# A nanobody against a Pseudoalteromonas transglycosylase

The nanobody covers a surface of helices, strands and loops on an SLT domain-containing transglycosylase from Pseudoalteromonas. This surface mixes aromatic, aliphatic and charged side chains.

Target: MKMLIHILLLKLSFSSVANDQVLKFVEDNCSTNSVDTLLVVKIITHESKAYYKGKPQPWPWTLNVNGKGYWFDSYQEALIKANSALKNKVSKLGIGLGQIEWKFHKHRFDGGLAQALKPKENIKVVCSILNEGRKAGIENSFELAAYYHRPIRDQIAFDYAEKVFK

Starting nanobody: QVQLVESGGGLVQPGGSLRLSCAASGFIFGSGIMGWYRQAPGKQRELVARFDLGGSTNYADSVKGRFTISGDNAKNTVYLQMNSLKPEDTAVYYCNALLPPQSASGDAADYWGQGTQVTVSS

The predicted pose of the binder on its target:
């Protein structure tokens, strides 16, 4: 009885009923039409995946702290953990839907971790990063997914892109 | 596949100037964090200058005011302008590219050039 819809009612979770909601949310917050919004949905689903009944779903209150994943019920709980991780100077801190690596992308968020963890602001930056890849000459979604993982064309990046599109 | 090729080193008198160049290829240039390091004989490799996140610059205290890092995105090239050179600046100078992941699911990759010799001597 603990269904994906129950999770949705608590935290704006991205359920099967919300497949159109997730896509619309991405469309509304990705300010460029040069980035395929379906690709963005695939990336955030892969990066922030919360498993419900064995199926990955995007989840906004997701952190990676030194390689360990955390999924919170609320923005505030996630923000508290993120601030604690930053104070302790952890080497790897992934933020929210896009699991944006804080160390290298914090300059994109004038409002700090509090801004970065907001779903709308997180999506804006995921889209901006992908758009920078397009401006640099990456034209297809598979290679943009690879670029999102790392900015070098190697098997590690391509293995990631395969997972995004599975 | 990633290549960093330094040039512009040489022999120069104290007080002189040199400009080092690093031509980069094999990655999306604007996504790399570029910098210069140096290693004198018998010493550890040390930071000289690099770009910070967001495009500002970071210099070793020993070179502040004398050295300037700059880049040309159209040429995929990073420069180090070295003025008021001193004998203690004598070292092999290495170009470095740090290629950060966009997401925390990735790892950074670190690449080095072969180095170019700078010798400051009378």
């Amino acid at each position: 009885m603990k269904m994906l819809i129950h999770i949705l009612l608590l935290k704006l979770s991205f359920s099967s009923v919300a497949n159109d909601q997730v896509l619309k949310f991405v469309e509304d917050n990705c300010s460029t039409n040069s980035v395929d919004t379906l690709l963005v949905v695939k990336i955030i689903t892969h990066e922030s995946k919360a498993y419900y009944k064995g199926k990955p779903q995007p989840w906004p209150w997701t952190l990676n702290v030194n390689g360990k994943g955390y999924w919170f019920d609320s923005y505030q709980e996630a923000l508290i953990k993120a601030n604690s991780a930053l104070k302790n100077k952890v080497s790897k801190l992934g933020i929210g839907l896009g699991q944006i690596e804080w160390k290298f992308h914090k300059h994109r968020f004038d409002g700090g971790l509090a801004q970065a963890l907001k779903p709308k602001e997180n999506i804006k930056v995921v889209c901006s990063i992908l758009n920078e890849g397009r401006k640099a000459g990456i034209e297809n979604s598979f290679e943009l997914a690879a670029y999102y993982h790392r900015p070098i064309r190697d098997q590690i990046a391509f293995d990631y892109a395969e997972k995004v599109f599975k | 596949q990633v290549q960093l090729v330094e040039s512009g080193g040489g022999l120069v008198q104290p007080g002189g100037s040199l400009r080092l160049s690093c031509a980069a290829s094999g990655f999306i240039f604007g996504s790399g964090i570029m910098g210069w390091y140096r290693q004198a004989p018998g010493k550890q490799r040390e930071l000289v200058a690099r770009f910070d996140l967001g495009g500002s610059t970071n210099y070793a205290d020993s070179v502040k005011g004398r050295f300037t890092i700059s880049g040309d995105n159209a040429k995929n090239t990073v420069y180090l302008q070295m003025n008021s050179l001193k004998p203690e600046d004598t070292a092999v100078y290495y170009c470095n590219a740090l290629l950060p992941p966009q997401s925390a699911s990735g790892d950074a990759a670190d690449y080095w050039g072969q180095g170019t010799q700078v010798t400051v001597s009378s």

All structures and binding changes here are computational predictions, not measurements. Numbering is sequential along each chain, rather than following an antibody scheme. Each round mutates the template, the best design so far. Mutated residues belong to the binder, and the residues they touch belong to the target.

## The tip of CDR3

Round 1. Gln102 hydrogen-bonds to His105, makes backbone hydrogen bonds with Glu101 and Tyr148, and touches Ile129, Tyr147 and Tyr148. Ala104 contacts Asn64, Lys92 and Gln99. What happens with lysine in place of Gln102 and methionine in place of Ala104?

Result: A large predicted loss. No reliable binding arrangement emerges. The longer side chains may crowd the site, but their effects cannot be separated.

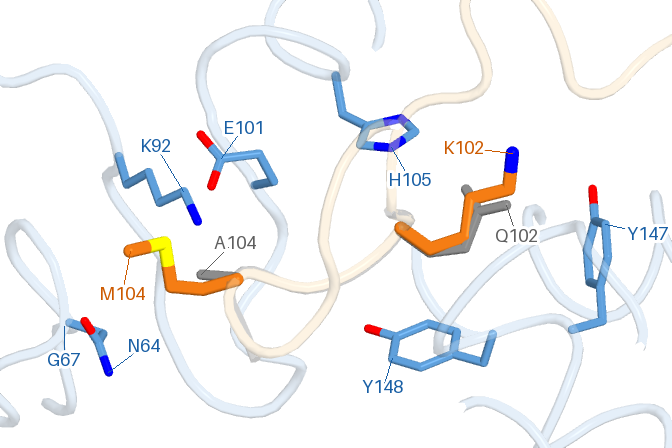
Lys102 and Met104 near target Asn64, Lys92, His105 and Tyr148, with old side chains gray, new ones orange and target residues blue. In every panel, a dashed line is a polar contact in that particular model; the discussion ignores those that don't recur across predictions.

Round 2. Ser105 hydrogen-bonds to Glu47 and His149. How does methionine in place of Ser105 fare?

Result: The mutation is predicted to be harmless, with no clear gain, so serine stays. Methionine rests against His46 and Glu47, perhaps compensating for the lost hydrogen bonds.

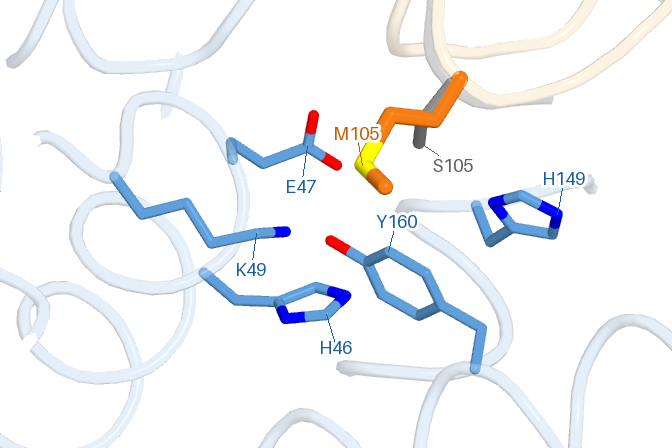
Methionine in place of Ser105, near target His46, Glu47 and His149.

Round 3. Gln102 reaches His105 and the pocket lined by Ile129, Tyr147 and Tyr148. What about serine in place of Gln102?

Result: Predicted binding is stronger, and this becomes the template. Serine gives up His105 and Tyr147 but keeps the backbone bonds and adds a hydrogen bond to Tyr148's backbone. A short polar side chain probably fits better, even though binder Ser105 loses its bond to His149.

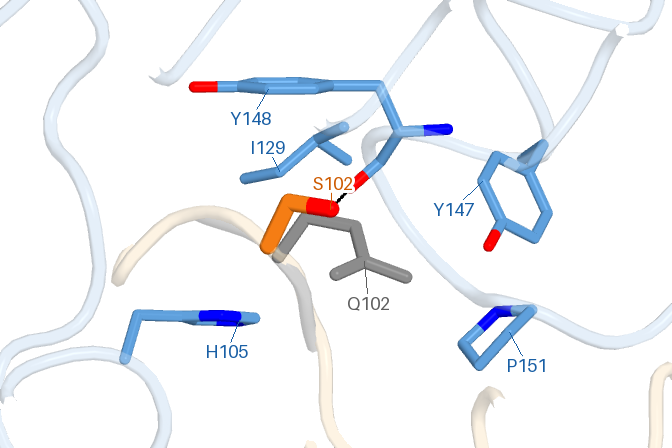
Serine in place of Gln102, near target His105, Ile129 and Tyr148.

## Target Phe104 and the neighboring pocket

Round 4. Ile33 in CDR1 lies against Phe104, while Gly54 in CDR2 grazes His107. What follows from tryptophan in place of Ile33 and alanine in place of Gly54?

Result: The pair scores below the template. Tryptophan touches Lys103 and Phe104, and alanine meets His107, but binder Val2 leaves Ile152. Added bulk may shift the nanobody.

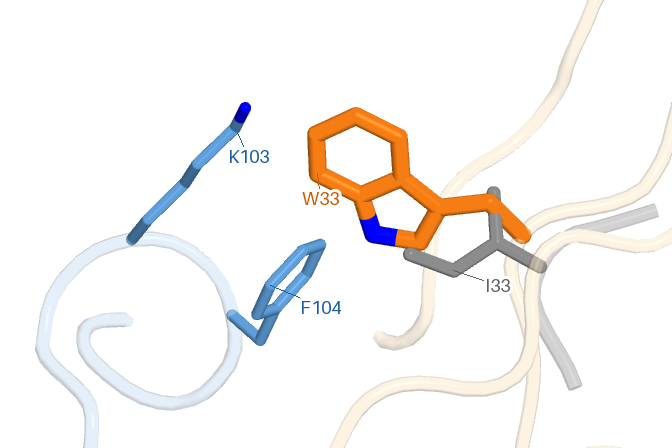
Tryptophan in place of Ile33, beside target Lys103 and Phe104.

Round 5. Ser102 bonds to the backbones of Glu101 and Tyr148 and touches Ile129. What does leucine in place of Ser102 do?

Result: Predicted binding is much weaker. Leucine reaches Tyr147 but loses the hydrogen bonds to Tyr148, and other CDR3 contacts rearrange. Its branched, nonpolar side chain probably unseats the loop.

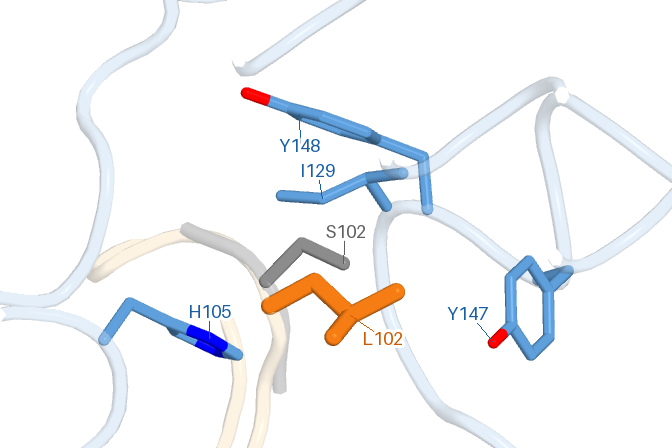
Leucine in place of Ser102, near target Ile129, Tyr147 and Tyr148.

Round 6. Ile33 touches Phe104. How does valine in place of Ile33 compare?

Result: The mutation is predicted to be harmful. Valine has no lasting target contact, and binder Leu98 also leaves Phe104. Isoleucine's extra carbon apparently helps hold this hydrophobic cluster together.

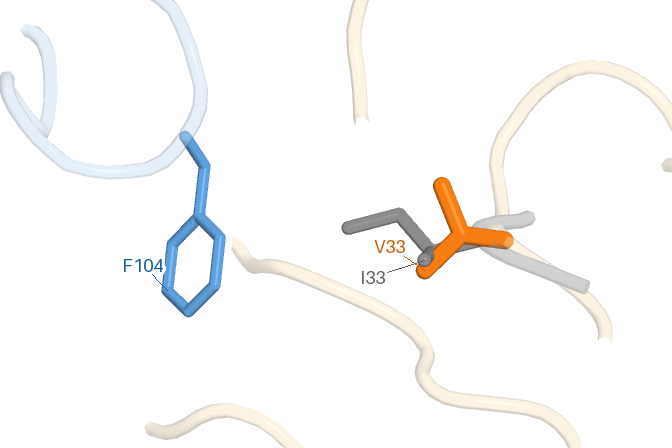
Valine in place of Ile33, with target Phe104.

Round 7. Ser102 contacts Glu101, Ile129 and Tyr148. What happens with arginine in place of Ser102?

Result: A predicted loss. Arginine hydrogen-bonds to Tyr147 and reaches Pro151, but the backbone bond with Tyr148 shifts to His149, and binder Ser103 leaves Tyr148. The new contacts seem not to repay the displacement.

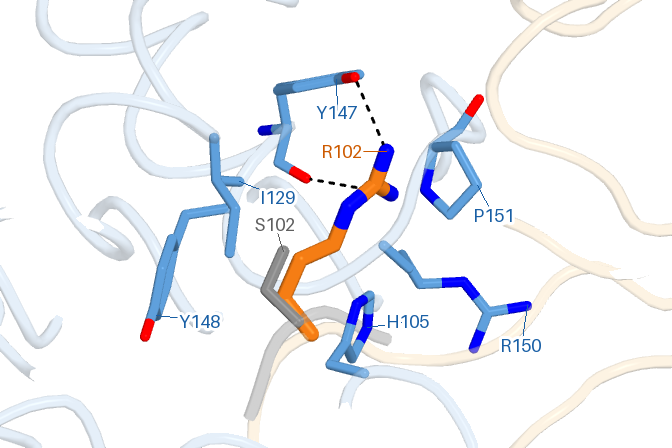
Arginine in place of Ser102, near target Tyr147, Tyr148 and Pro151.

## The CDR3 turn beside target Lys92

Round 8. Gly106 hydrogen-bonds through its backbone to Lys92. What is the effect of lysine in place of Gly106?

Result: The design scores far below the template, with no dependable placement on the target. The turn may need glycine's small size or backbone freedom.

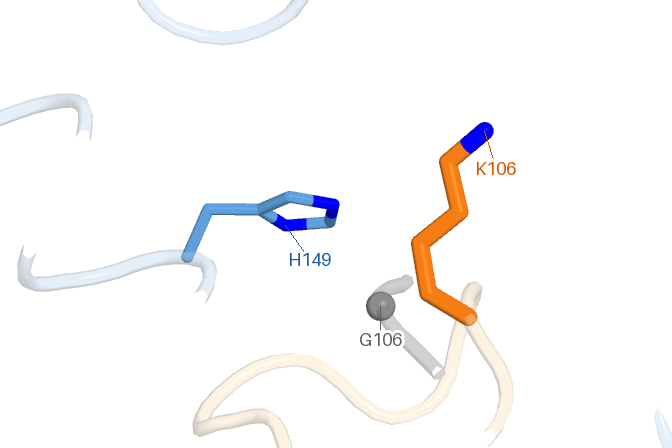
Lysine in place of Gly106, with target His149.

Round 9. Gly106 bonds to Lys92, and Tyr111 leans on Ile152. What about valine in place of Gly106 and lysine in place of Tyr111?

Result: Together they bring a large predicted loss. Valine touches His149 but loses Lys92, lysine finds no stable partner, and binder Ser105 releases Glu47. Either mutation could be responsible.

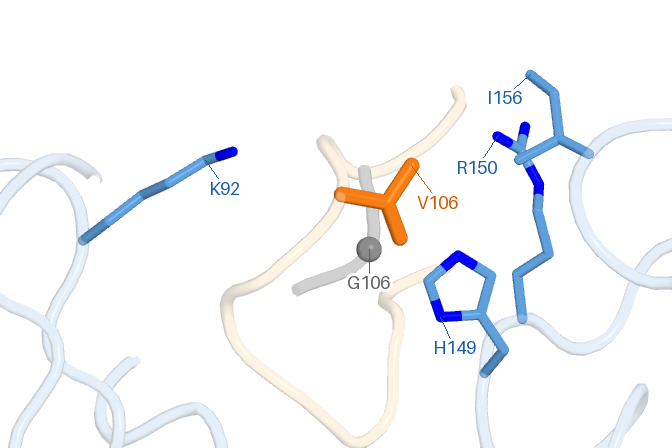
Valine in place of Gly106, near target Lys92 and His149.

Round 10. Leu99 covers Pro151 and Ile152, and Gly106 bonds to Lys92. How do methionine in place of Leu99 and asparagine in place of Gly106 fare?

Result: Predicted binding is weaker. Asparagine keeps the Lys92 bond and adds one to His149, but methionine loses Ile152, and binder Ser103 slips off Gln99 and Tyr148. The lost packing may outweigh the new bonding.

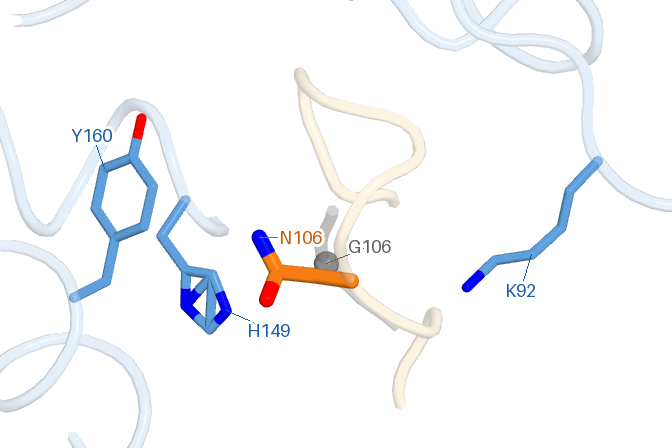
Asparagine in place of Gly106, near target Lys92 and His149.

## The flanks of CDR3

Round 11. Phe27 in CDR1 only brushes Pro151, while Tyr111 touches Ile152. What follows from valine in place of Phe27 and threonine in place of Tyr111?

Result: The pair is predicted to be very harmful. Valine still brushes Pro151, but threonine loses Ile152, which binder Ala109 now meets, and binder Leu98 leaves Phe104. One or both aromatic rings may support the loops.

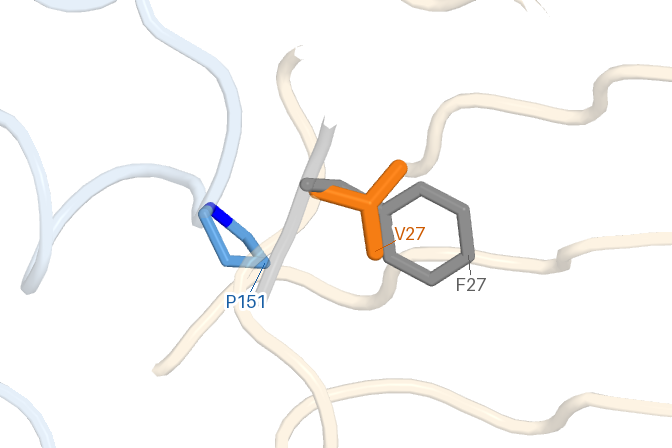
Valine in place of Phe27, with target Pro151.

Round 12. Ala108 sits against Phe104. What does proline in place of Ala108 do?

Result: Predicted binding is essentially unchanged, and alanine stays. Proline keeps the contact, suggesting that either compact nonpolar residue serves.

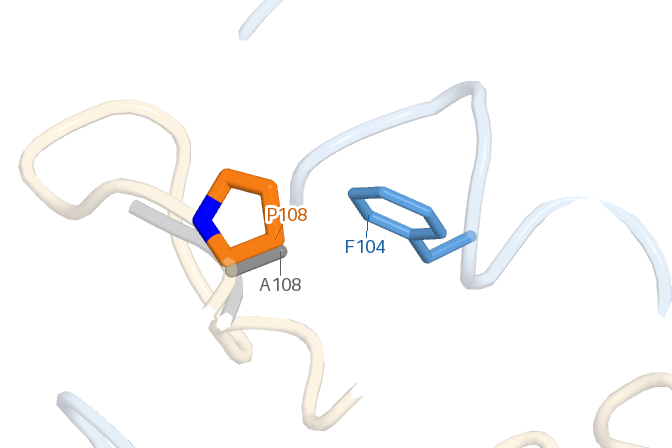
Proline in place of Ala108, beside target Phe104.

Round 13. Leu53 in CDR2 now touches His107, and Ala109 grazes Arg150. How do alanine in place of Leu53 and valine in place of Ala109 compare?

Result: A predicted gain, and both enter the template. Alanine contacts Phe104 instead of His107, while valine still only skims Arg150. CDR2 may settle closer, though neither mutation is tested alone.

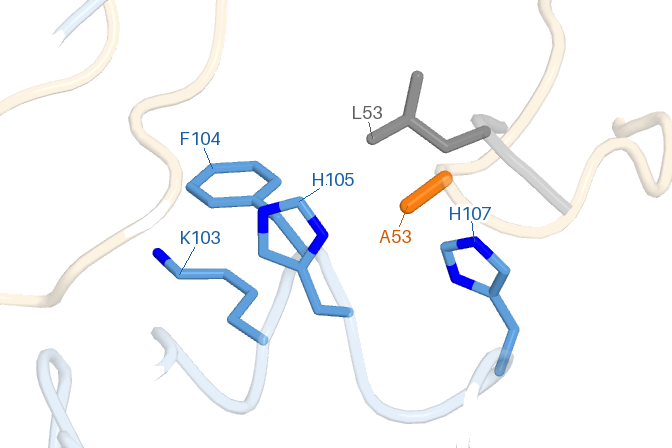
Alanine in place of Leu53, near target Phe104 and His107.

## Across the three loops

Round 14. Ile33 touches Phe104, while Ser103 hydrogen-bonds to Glu47 and lies against Gln99 and Tyr148. What happens with valine in place of Ile33 and arginine in place of Ser103?

Result: Predicted binding is far weaker, and no convincing complex forms. Valine alone did less damage in an earlier template, so arginine probably adds to it, perhaps by crowding the site despite Glu47's opposite charge.

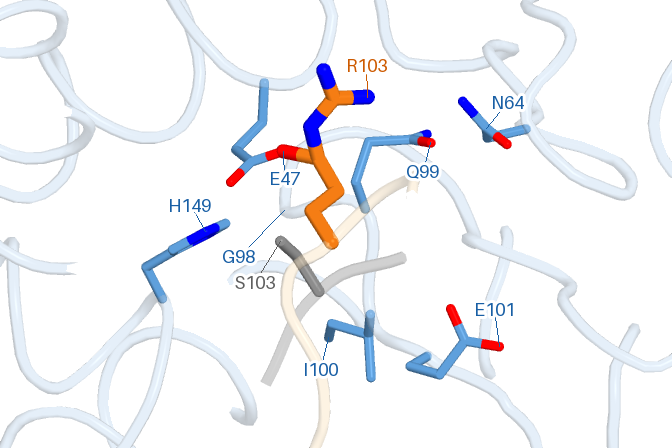
Arginine in place of Ser103, near target Glu47, Gln99 and His149.

Round 15. In CDR1, Ile28 touches Ala136, Ile138 and Tyr147, while Gly32 has no lasting partner. What about phenylalanine in place of Ile28 and alanine in place of Gly32?

Result: The pair scores above the template and replaces it. Phenylalanine leaves Ala136 but extends to Pro151, Ile152 and Arg153, with a backbone bond to Pro151. Binder Phe27 takes over from Val2 at Ile152. Broader packing is a plausible cause, although alanine, still without a partner, may help shape the loop.

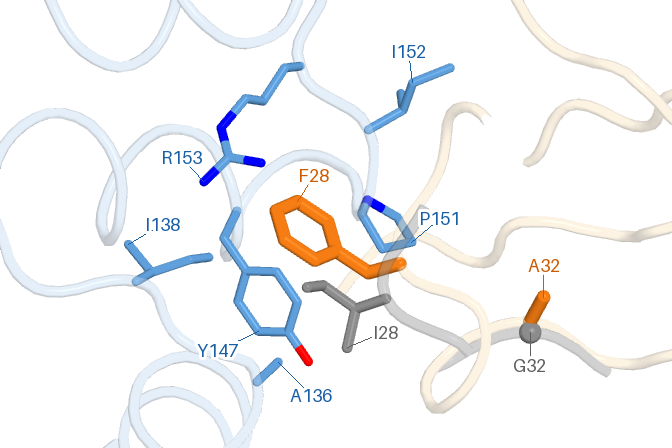
Phe28 and Ala32, with target Ile138, Tyr147, Pro151, Ile152 and Arg153.

Round 16. Gly54 skims His107, and Ser102 contacts Glu101, Ile129 and Tyr148. How do isoleucine in place of Gly54 and tyrosine in place of Ser102 fare?

Result: The design scores far below the template. Isoleucine meets His107. Tyrosine reaches His105, Tyr147 and Pro151 but loses the hydrogen bonds to Tyr148. This resembles the other large residues at 102, though isoleucine may contribute.

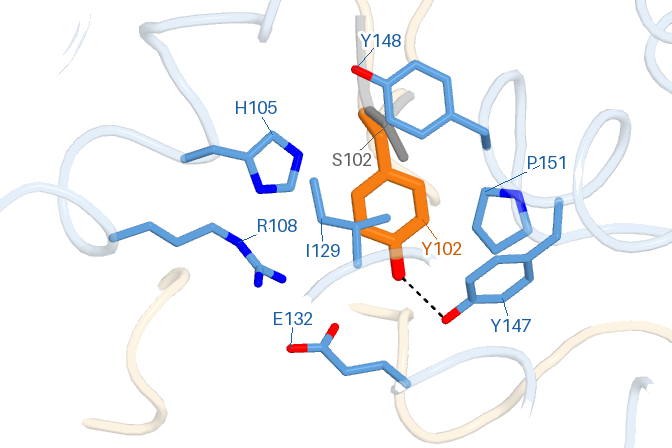
Tyrosine in place of Ser102, near target His105, Tyr147 and Tyr148.

## What the target wants

The best design is the round 15 template, carrying Phe28, Ala32, Ala53, Ser102 and Val109. Its modelled interface is confident, and its predicted binding is much stronger than the starting nanobody's.

Final nanobody: QVQLVESGGGLVQPGGSLRLSCAASGFFFGSAIMGWYRQAPGKQRELVARFDAGGSTNYADSVKGRFTISGDNAKNTVYLQMNSLKPEDTAVYYCNALLPPSSASGDAVDYWGQGTQVTVSS

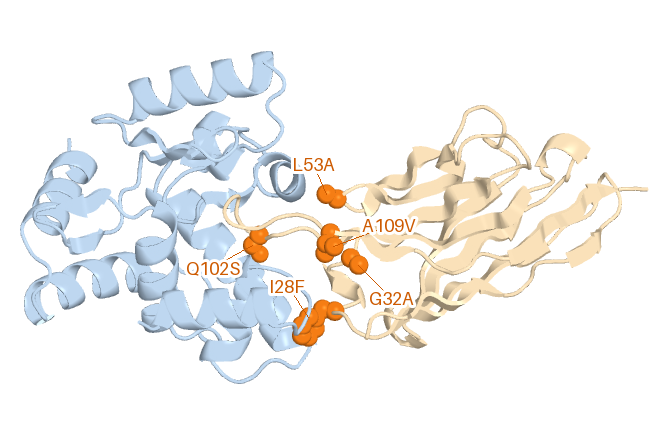
The final complex, with the target pale blue, the binder pale orange and side chains that differ from the start as orange spheres.

The predictions favor a CDR3 tip of small residues. Binder Ser102 bonds to the backbones of target Glu101 and Tyr148, Ser103 to Glu47, and the backbones of Ala104 and Gly106 to Lys92, which also forms a salt bridge with binder Asp107. Position 105 accepts serine or methionine.

Around the tip, they favor nonpolar packing. Target Phe104 is covered by binder Ile33, Ala53, Leu98, Pro100, Pro101 and alanine or proline at 108. The patch around target Pro151 and Ile152 takes binder Leu99 and the rings of Phe27, Phe28 and Tyr111.

They argue against enlarging Ser102, replacing Gly106 or shortening Ile33. On evidence from paired mutations only, they also discourage bulk at 54, 103 and 104 and removing the ring at 111. Extra contacts are a poor trade when they cost the tip its hydrogen bonds to target Tyr148.